# Nanobody substitutions at the surface of a HicA family toxin

A tryptophan on a β-strand, with arginines nearby and a helix alongside, marks the site studied on this bacterial addiction module toxin of the HicA family. All structures and binding effects described here were computed, and none was measured.

Target sequence: MHKLKPLKPEKIVGALKKLGFTLVRQSGSHAVYRHSDGRWTTVSIHKGKDVSKGVLRKILKDVGLNMEGFKKYL

Starting nanobody: QVQLQESGGGLVQAGGSLRLSCAASGRIDSNWLMGWFRQAPGKEREFVATVDLRDGIIVYADFVKGRFTLSRDNAKNMVYLQMNSLKPEDTAVYYCGARVKSSGSFREGDVGYWGQGTQVTVSS

Predicted complex (target, then binder):
Amino acid sequence: MHKLKPLKPEKIVGALKKLGFTLVRQSGSHAVYRHSDGRWTTVSIHKGKDVSKGVLRKILKDVGLNMEGFKKYL
Amino acid sequence: QVQLQESGGGLVQAGGSLRLSCAASGRIDSNWLMGWFRQAPGKEREFVATVDLRDGIIVYADFVKGRFTLSRDNAKNMVYLQMNSLKPEDTAVYYCGARVKSSGSFREGDVGYWGQGTQVTVSS
């Protein structure tokens, strides 16, 4: 299992966009990104703050990748 | 344990509208996703739309482009697909699907229960 590194929301959003996800809704600090194939995930957007490891793991599960695969899009 | 029954399909002219319904029986609650797929002749089944029954998040495929609207009636255990501005390329068998949510995904391989499908035919 690869070690999870702290990531800023901007890096995660960038990776999601490269993976084909687009913003559908944003309410406060929470943004919903979706893929046309029926996947979606929610990202907490707090500038200057890292996304927690738990949130990152949930995002990885939602997009169907492990950290190794996700790193290719960072 | 869960049965899904679609209705509302039929023949319609291009530019017209249809409303599909999916009735669910059995134990469906807020921990479930429900939605629609379609399969045109000679093509693979493709995602159309889904709703998360807990938070109400709705996701549409790109080809929908605002023409279809997914809605639900929790009291009746119903999900609807309002299809407007129909095009001949929308011709397909439309399937209702459902699954217990384990992630934000409603791809064909994730669906646990399927209806039998309802035919939609859009003539030019």

Residues are numbered sequentially along each chain, without an antibody scheme. Each design was built on and compared with the baseline, the best design up to that point. Substitutions were discarded unless stated otherwise.

## 1. Positions 33 and 59

The nanobody received threonine in place of Leu33 (CDR1) and isoleucine in place of Val59 (CDR2). Both original residues lay against the target's Trp40, and Val59 also met its Arg34. The modelled interface deteriorated sharply. No reliable pose emerged, perhaps because the nonpolar fit around Trp40 was disturbed.

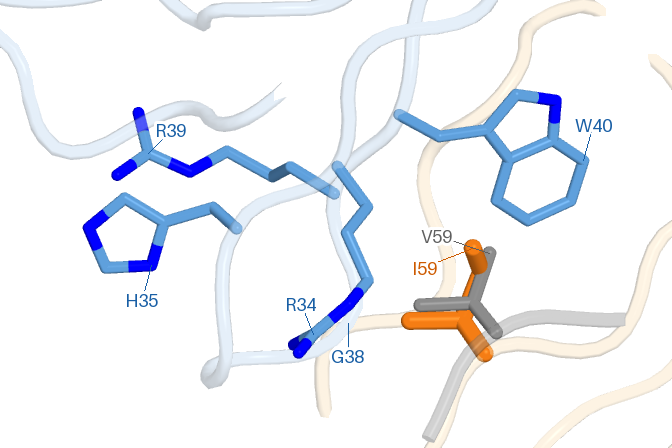
Isoleucine in place of Val59 near target Arg34 and Trp40, with the old side chain gray, the new one orange and target residues blue. These views use one predicted model apiece and draw its polar contacts as dashes; the text follows the consensus of the predictions, so the two can differ.

## 2. Positions 102, 103 and 106

CDR3 took tyrosine in place of Ser102, aspartate in place of Ser103 and leucine in place of Phe106. The serines had contacted target Lys61, while Phe106 shared a backbone hydrogen bond with target Gly38. The combination was predicted to be severely damaging. Its placement was uncertain, leaving the cause unresolved.

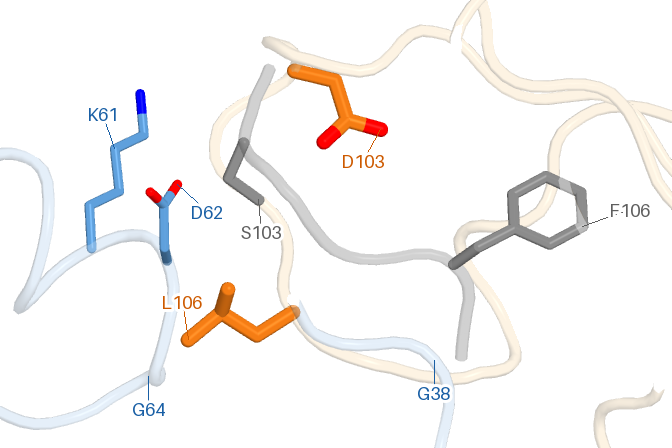
Leucine in place of Phe106 and aspartate in place of Ser103, overlaid on the earlier pose with target Gly38 and Lys61.

## 3. Positions 33 and 103

Methionine in place of Leu33 accompanied glycine in place of Ser103, altering contacts with target Trp40 and Lys61 respectively. This design was predicted to bind far worse. The model could not position it reliably; both substitutions add flexibility, which may have been costly.

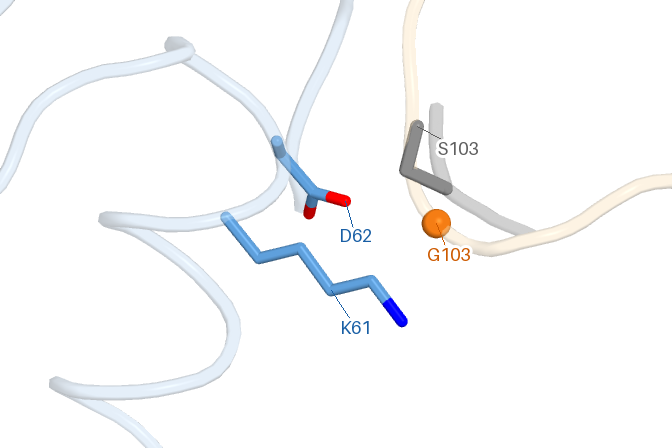
Glycine in place of Ser103, overlaid on the earlier pose with target Lys61 and Asp62.

## 4. Positions 59, 104 and 106

This design combined threonine in place of Val59, alanine in place of Gly104 and leucine in place of Phe106. Val59 had met target Arg34 and Trp40; the backbone of Gly104 had hydrogen-bonded to target Trp40 and Asp62, and that of Phe106 to Gly38. The modelled interface deteriorated greatly. Without a dependable structure, no single substitution could be blamed.

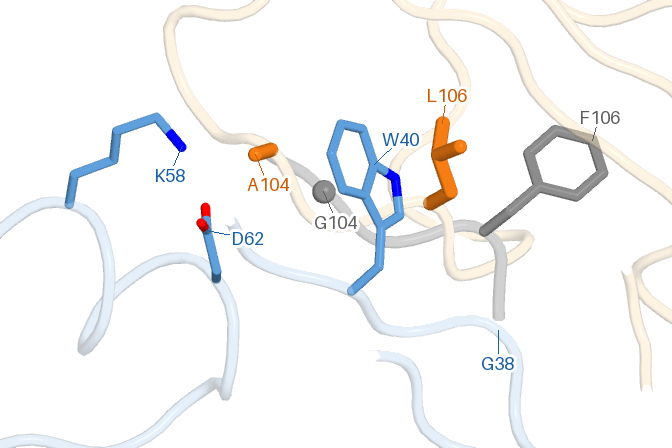
Alanine in place of Gly104 and leucine in place of Phe106, with target Gly38, Trp40 and Asp62.

## 5. Positions 56, 101 and 104

Alanine in place of Gly56 joined arginine in place of Lys101 and aspartate in place of Gly104. Gly56 had no steady contact, Lys101 grazed target Trp40, and Gly104 made the backbone bonds just described. The modelled interface improved, and this became the baseline.

Asp104 kept those bonds, rested against target Trp40 and Asp62, and formed a salt bridge with target Lys58, despite the like charge of Asp62. Ala56 only brushed target Arg25 and Arg101 made no steady contact, so Asp104 seemed the likeliest contributor, although it was not tested alone.

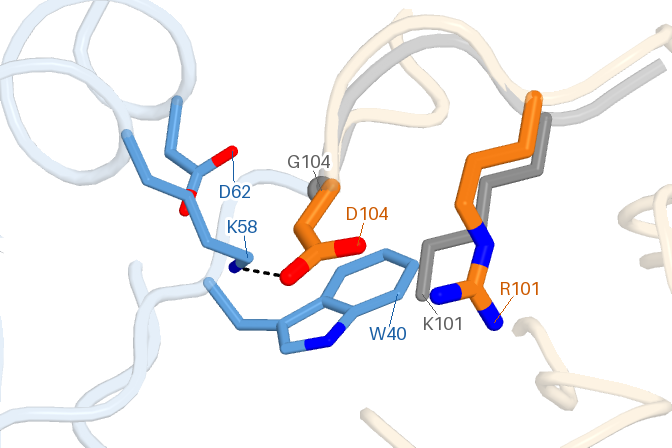
Aspartate in place of Gly104 and arginine in place of Lys101, with target Trp40, Lys58 and Asp62.

## 6. Position 32

The only substitution was tyrosine in place of Trp32, a CDR1 residue without steady target contact. It was predicted to be highly damaging, and no convincing complex formed. Contacts did not explain this; the tryptophan may support the nanobody's own loops.

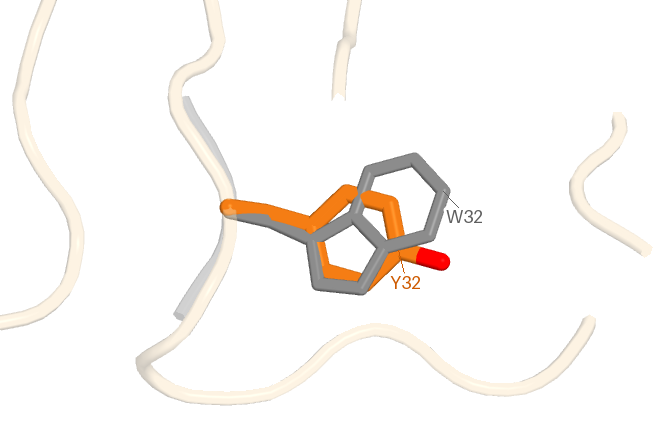
Tyrosine in place of Trp32, overlaid on the earlier pose with no target residue close enough to draw.

## 7. Positions 33, 57 and 105

Glutamine in place of Leu33 came with valine in place of Ile57 and tyrosine in place of Ser105. Leu33 and Ile57 had met target Trp40, Ile57 also reached Val32, and Ser105 skimmed target residues 38–40 and Asp62. Predicted binding was much worse. The pose was unresolved, with reduced nonpolar contact and crowding both plausible causes.

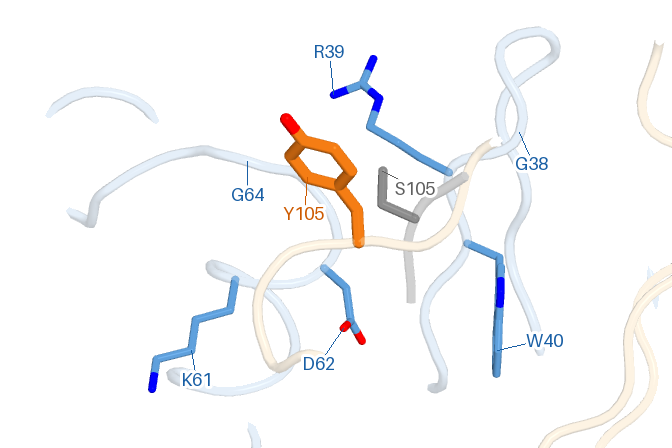
Tyrosine in place of Ser105, with target Gly38, Arg39, Trp40 and Asp62.

## 8. Position 102

Threonine in place of Ser102 added a methyl group to a residue whose backbone hydrogen-bonded to target Lys61. The substitution was predicted to be advantageous and entered the baseline. The contact was unchanged, so the branched side chain may instead have steadied CDR3.

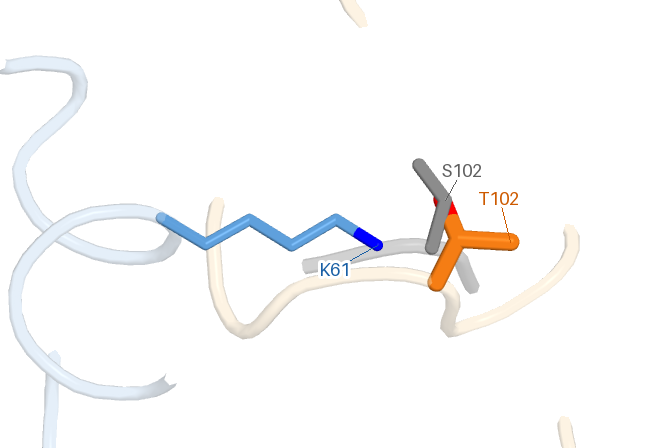
Threonine in place of Ser102, beside target Lys61.

## 9. Positions 58 and 104

Valine in place of Ile58, which lacked steady contact, was paired with arginine in place of Asp104, the partner of target Trp40, Lys58 and Asp62. The modelled interface deteriorated markedly.

Val58 grazed target Arg25. Arg104 gained a salt bridge with target Asp62 and a hydrogen bond to Thr42, but lost the Lys58 bridge and the backbone-to-backbone pairing with Trp40. The nanobody's own Asp62, in the framework, also left target Ser36, suggesting a shift that outweighed the new bonds.

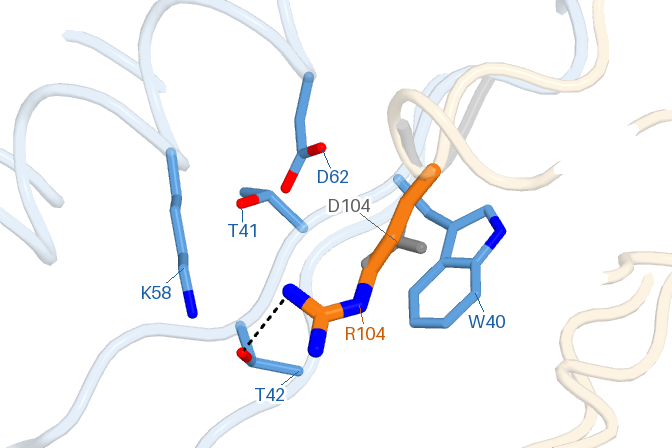
Arginine in place of Asp104, with target Trp40, Thr42, Lys58 and Asp62.

## 10. Position 33

Glycine in place of Leu33 removed a side chain that leaned on target Trp40. The design was predicted to bind far worse. It lacked a trustworthy pose, consistent with leucine supplying needed nonpolar contact with the indole ring.

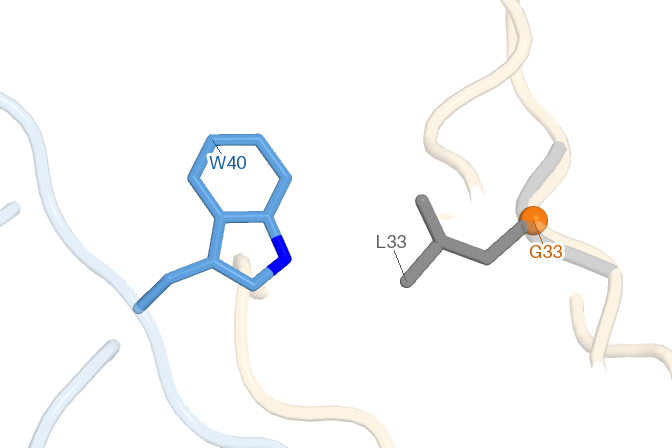
Glycine in place of Leu33, overlaid on the earlier pose with target Trp40.

## 11. Positions 57 and 104

The nanobody took phenylalanine in place of Ile57, which touched target Val32 and Trp40, and asparagine in place of Asp104, which lay between target Lys58 and Asp62. Together they improved the modelled interface, and both were carried forward.

Phe57 extended the existing contacts to target Arg25. Asn104 gave up the salt bridge but kept the backbone bonds and added a hydrogen bond to target Asp62. Broader contact and relief of charge repulsion could each have helped.

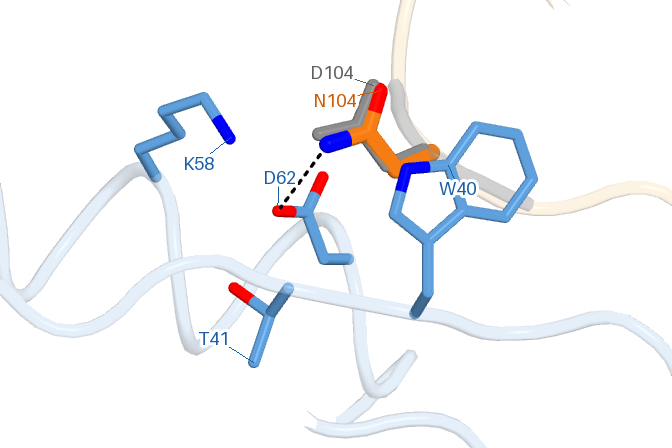
Asparagine in place of Asp104, with target Trp40, Lys58 and Asp62.

## 12. Positions 59 and 107

Proline in place of Val59, the neighbour of target Arg34 and Trp40, accompanied alanine in place of Arg107, which lay against target Asp37 and the like-charged Arg39. The pair was predicted to be very damaging.

Pro59 retained only Trp40, and Ala107 made marginal contacts. The backbone of nanobody Tyr60 bonded to target Arg34, but framework Asp62 lost target Ser36. Removing a repulsion apparently could not offset the lost contacts.

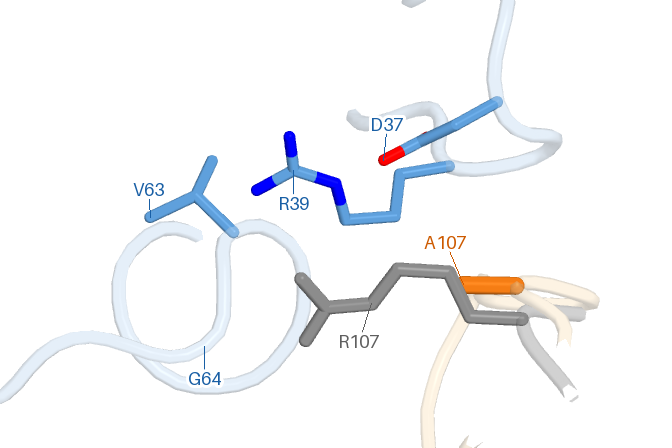
Alanine in place of Arg107, with target Asp37 and Arg39.

## 13. Positions 50, 102 and 104

This design carried phenylalanine in place of Thr50 (CDR2), glutamate in place of Thr102 and leucine in place of Asn104. Thr50 had touched target Trp40, Thr102 had bonded to Lys61, and Asn104 to Trp40 and Asp62. The modelled interface deteriorated severely. No pose was credible, possibly reflecting crowding near Trp40 or the loss of a polar side chain at 104.

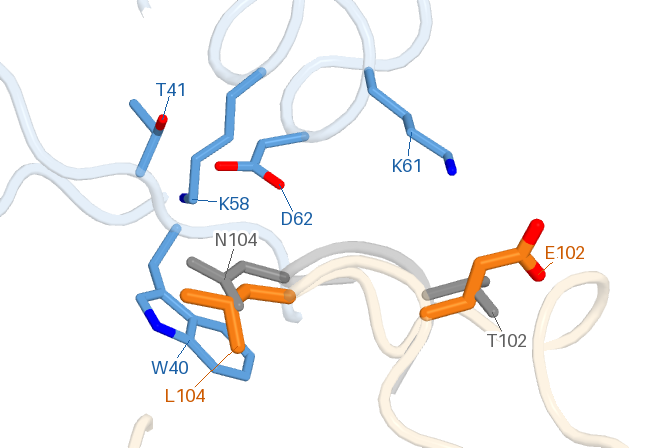
Leucine in place of Asn104 and glutamate in place of Thr102, overlaid on the earlier pose with target Trp40, Lys61 and Asp62.

## 14. Position 103

Alanine in place of Ser103 removed the hydroxyl from a residue resting on target Lys61. It was predicted to be tolerated, without gain, and the baseline stood. Alanine kept the contact, suggesting that the hydroxyl was dispensable.

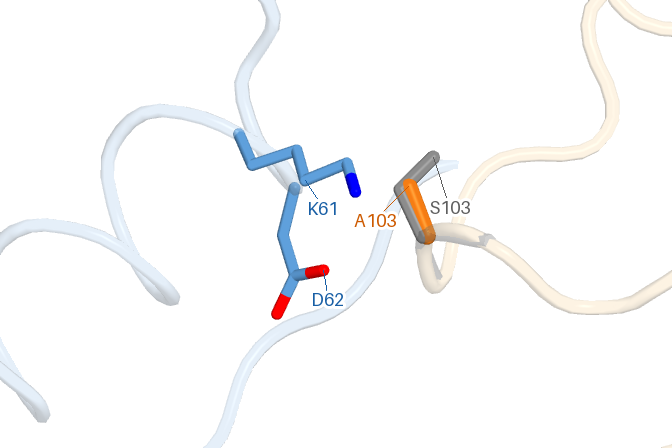
Alanine in place of Ser103, with target Lys61 and Asp62.

## 15. Positions 50, 102 and 104

Leucine in place of Thr50, arginine in place of Thr102 and phenylalanine in place of Asn104 again altered the partners of target Trp40, Lys61 and Asp62. The design was predicted to bind worse.

Leu50 moved from Trp40 to target Gly38, and Arg102 lost the Lys61 bond. Phe104 kept its backbone bonds and reached target Lys58, but lost the extra hydrogen bond to target Asp62. These losses probably outweighed a new salt bridge between nanobody Arg107 and target Asp37.

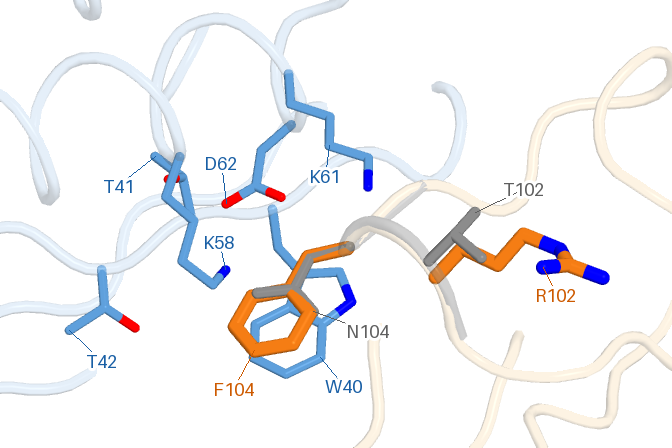
Phenylalanine in place of Asn104 and arginine in place of Thr102, with target Trp40, Lys58, Lys61 and Asp62.

## 16. Position 56

Glycine in place of Ala56, by now without steady contact, restored the starting residue. Predicted binding was essentially unchanged, and alanine was retained. Glycine made no steady contact either, suggesting that position 56 had contributed little in design 5.

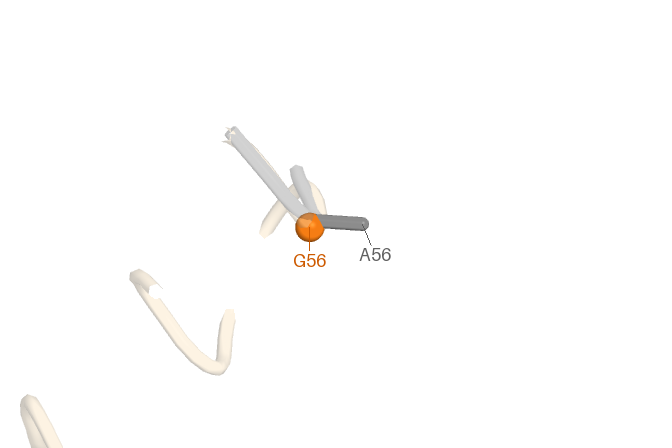
Glycine in place of Ala56, with no target residue close enough to draw.

## 17. Position 59

Glutamate in place of Val59 put a charge beside target Arg34 and Trp40. The modelled interface deteriorated greatly.

Glu59 kept both contacts and formed salt bridges with target Arg25 and Arg34. Yet, as in design 12, nanobody Tyr60 bonded to Arg34 while framework Asp62 lost target Ser36. The bridges may not have repaid this rearrangement and the cost of stripping water from a carboxylate.

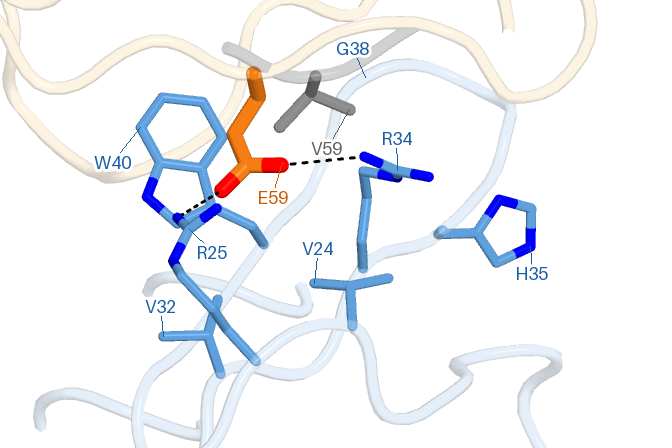
Glutamate in place of Val59, with target Arg25, Arg34 and Trp40.

## 18. Positions 33, 52 and 107

Tryptophan in place of Leu33 joined asparagine in place of Asp52 and lysine in place of Arg107. Leu33 had pressed against target Trp40, Asp52 had grazed it, and Arg107 had met target Asp37 and Arg39. The set was predicted to be strongly damaging. The complex was poorly defined, with excess bulk at 33 one possible cause.

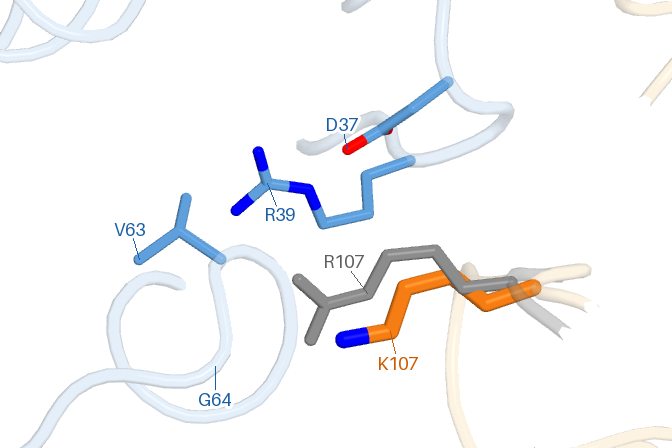
Lysine in place of Arg107, with target Asp37 and Arg39.

## 19. Positions 57, 102 and 104

Isoleucine in place of Phe57, serine in place of Thr102 and glycine in place of Asn104 restored starting residues at positions contacting target Arg25, Val32, Trp40, Lys61 and Asp62. Predicted binding was far worse.

Ile57 no longer reached Arg25, Ser102 only grazed Lys61, and Gly104 kept just its backbone bonds. New contacts from nanobody Asp52 to Trp40 and Ala56 to Arg25 apparently did not compensate, supporting the joint value of the three replaced residues.

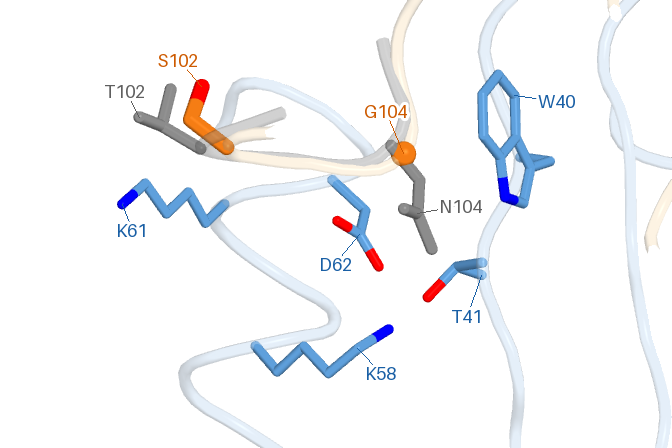
Glycine in place of Asn104 and serine in place of Thr102, with target Trp40, Lys61 and Asp62.

## What the predictions favor

Design 11 was the best overall, with a confidently modelled interface and far better predicted binding than the start. It differed by Ala56, Phe57, Arg101, Thr102 and Asn104.

Final nanobody: QVQLQESGGGLVQAGGSLRLSCAASGRIDSNWLMGWFRQAPGKEREFVATVDLRDAFIVYADFVKGRFTLSRDNAKNMVYLQMNSLKPEDTAVYYCGARVRTSNSFREGDVGYWGQGTQVTVSS

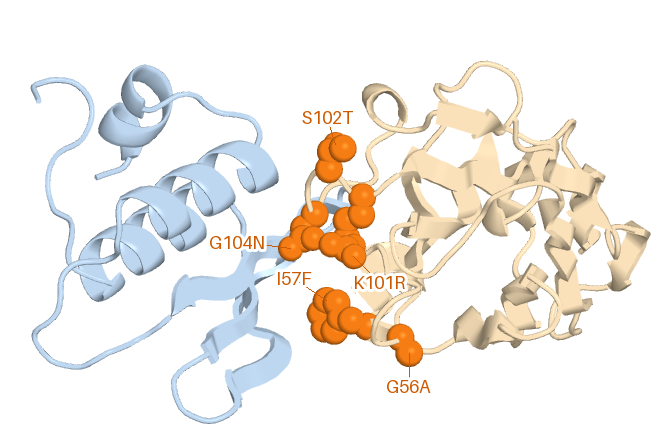
The final complex, with the target pale blue, the nanobody pale orange and side chains differing from the start as orange spheres.

The predictions favored surrounding target Trp40 with the nanobody's Leu33, Thr50, Phe57 and Val59, largely nonpolar surfaces of fitting size. In CDR3 they favored threonine at 102 and serine or alanine at 103 beside target Lys61. At 104 they favored a compact polar residue, with asparagine bonding to target Asp62 while its backbone paired with Trp40. The target's 36–39 segment was held by nanobody Phe47, Phe106, Arg107 and framework Asp62, which also formed a salt bridge with target Arg34.

The models argued against removing the side chain at 33, placing glutamate at 59 or exchanging nanobody Trp32 for tyrosine. Designs with large residues at 50, 102 or 104 also fared poorly, although always with other substitutions present. New salt bridges did not rescue designs that lost the framework contact with target Ser36.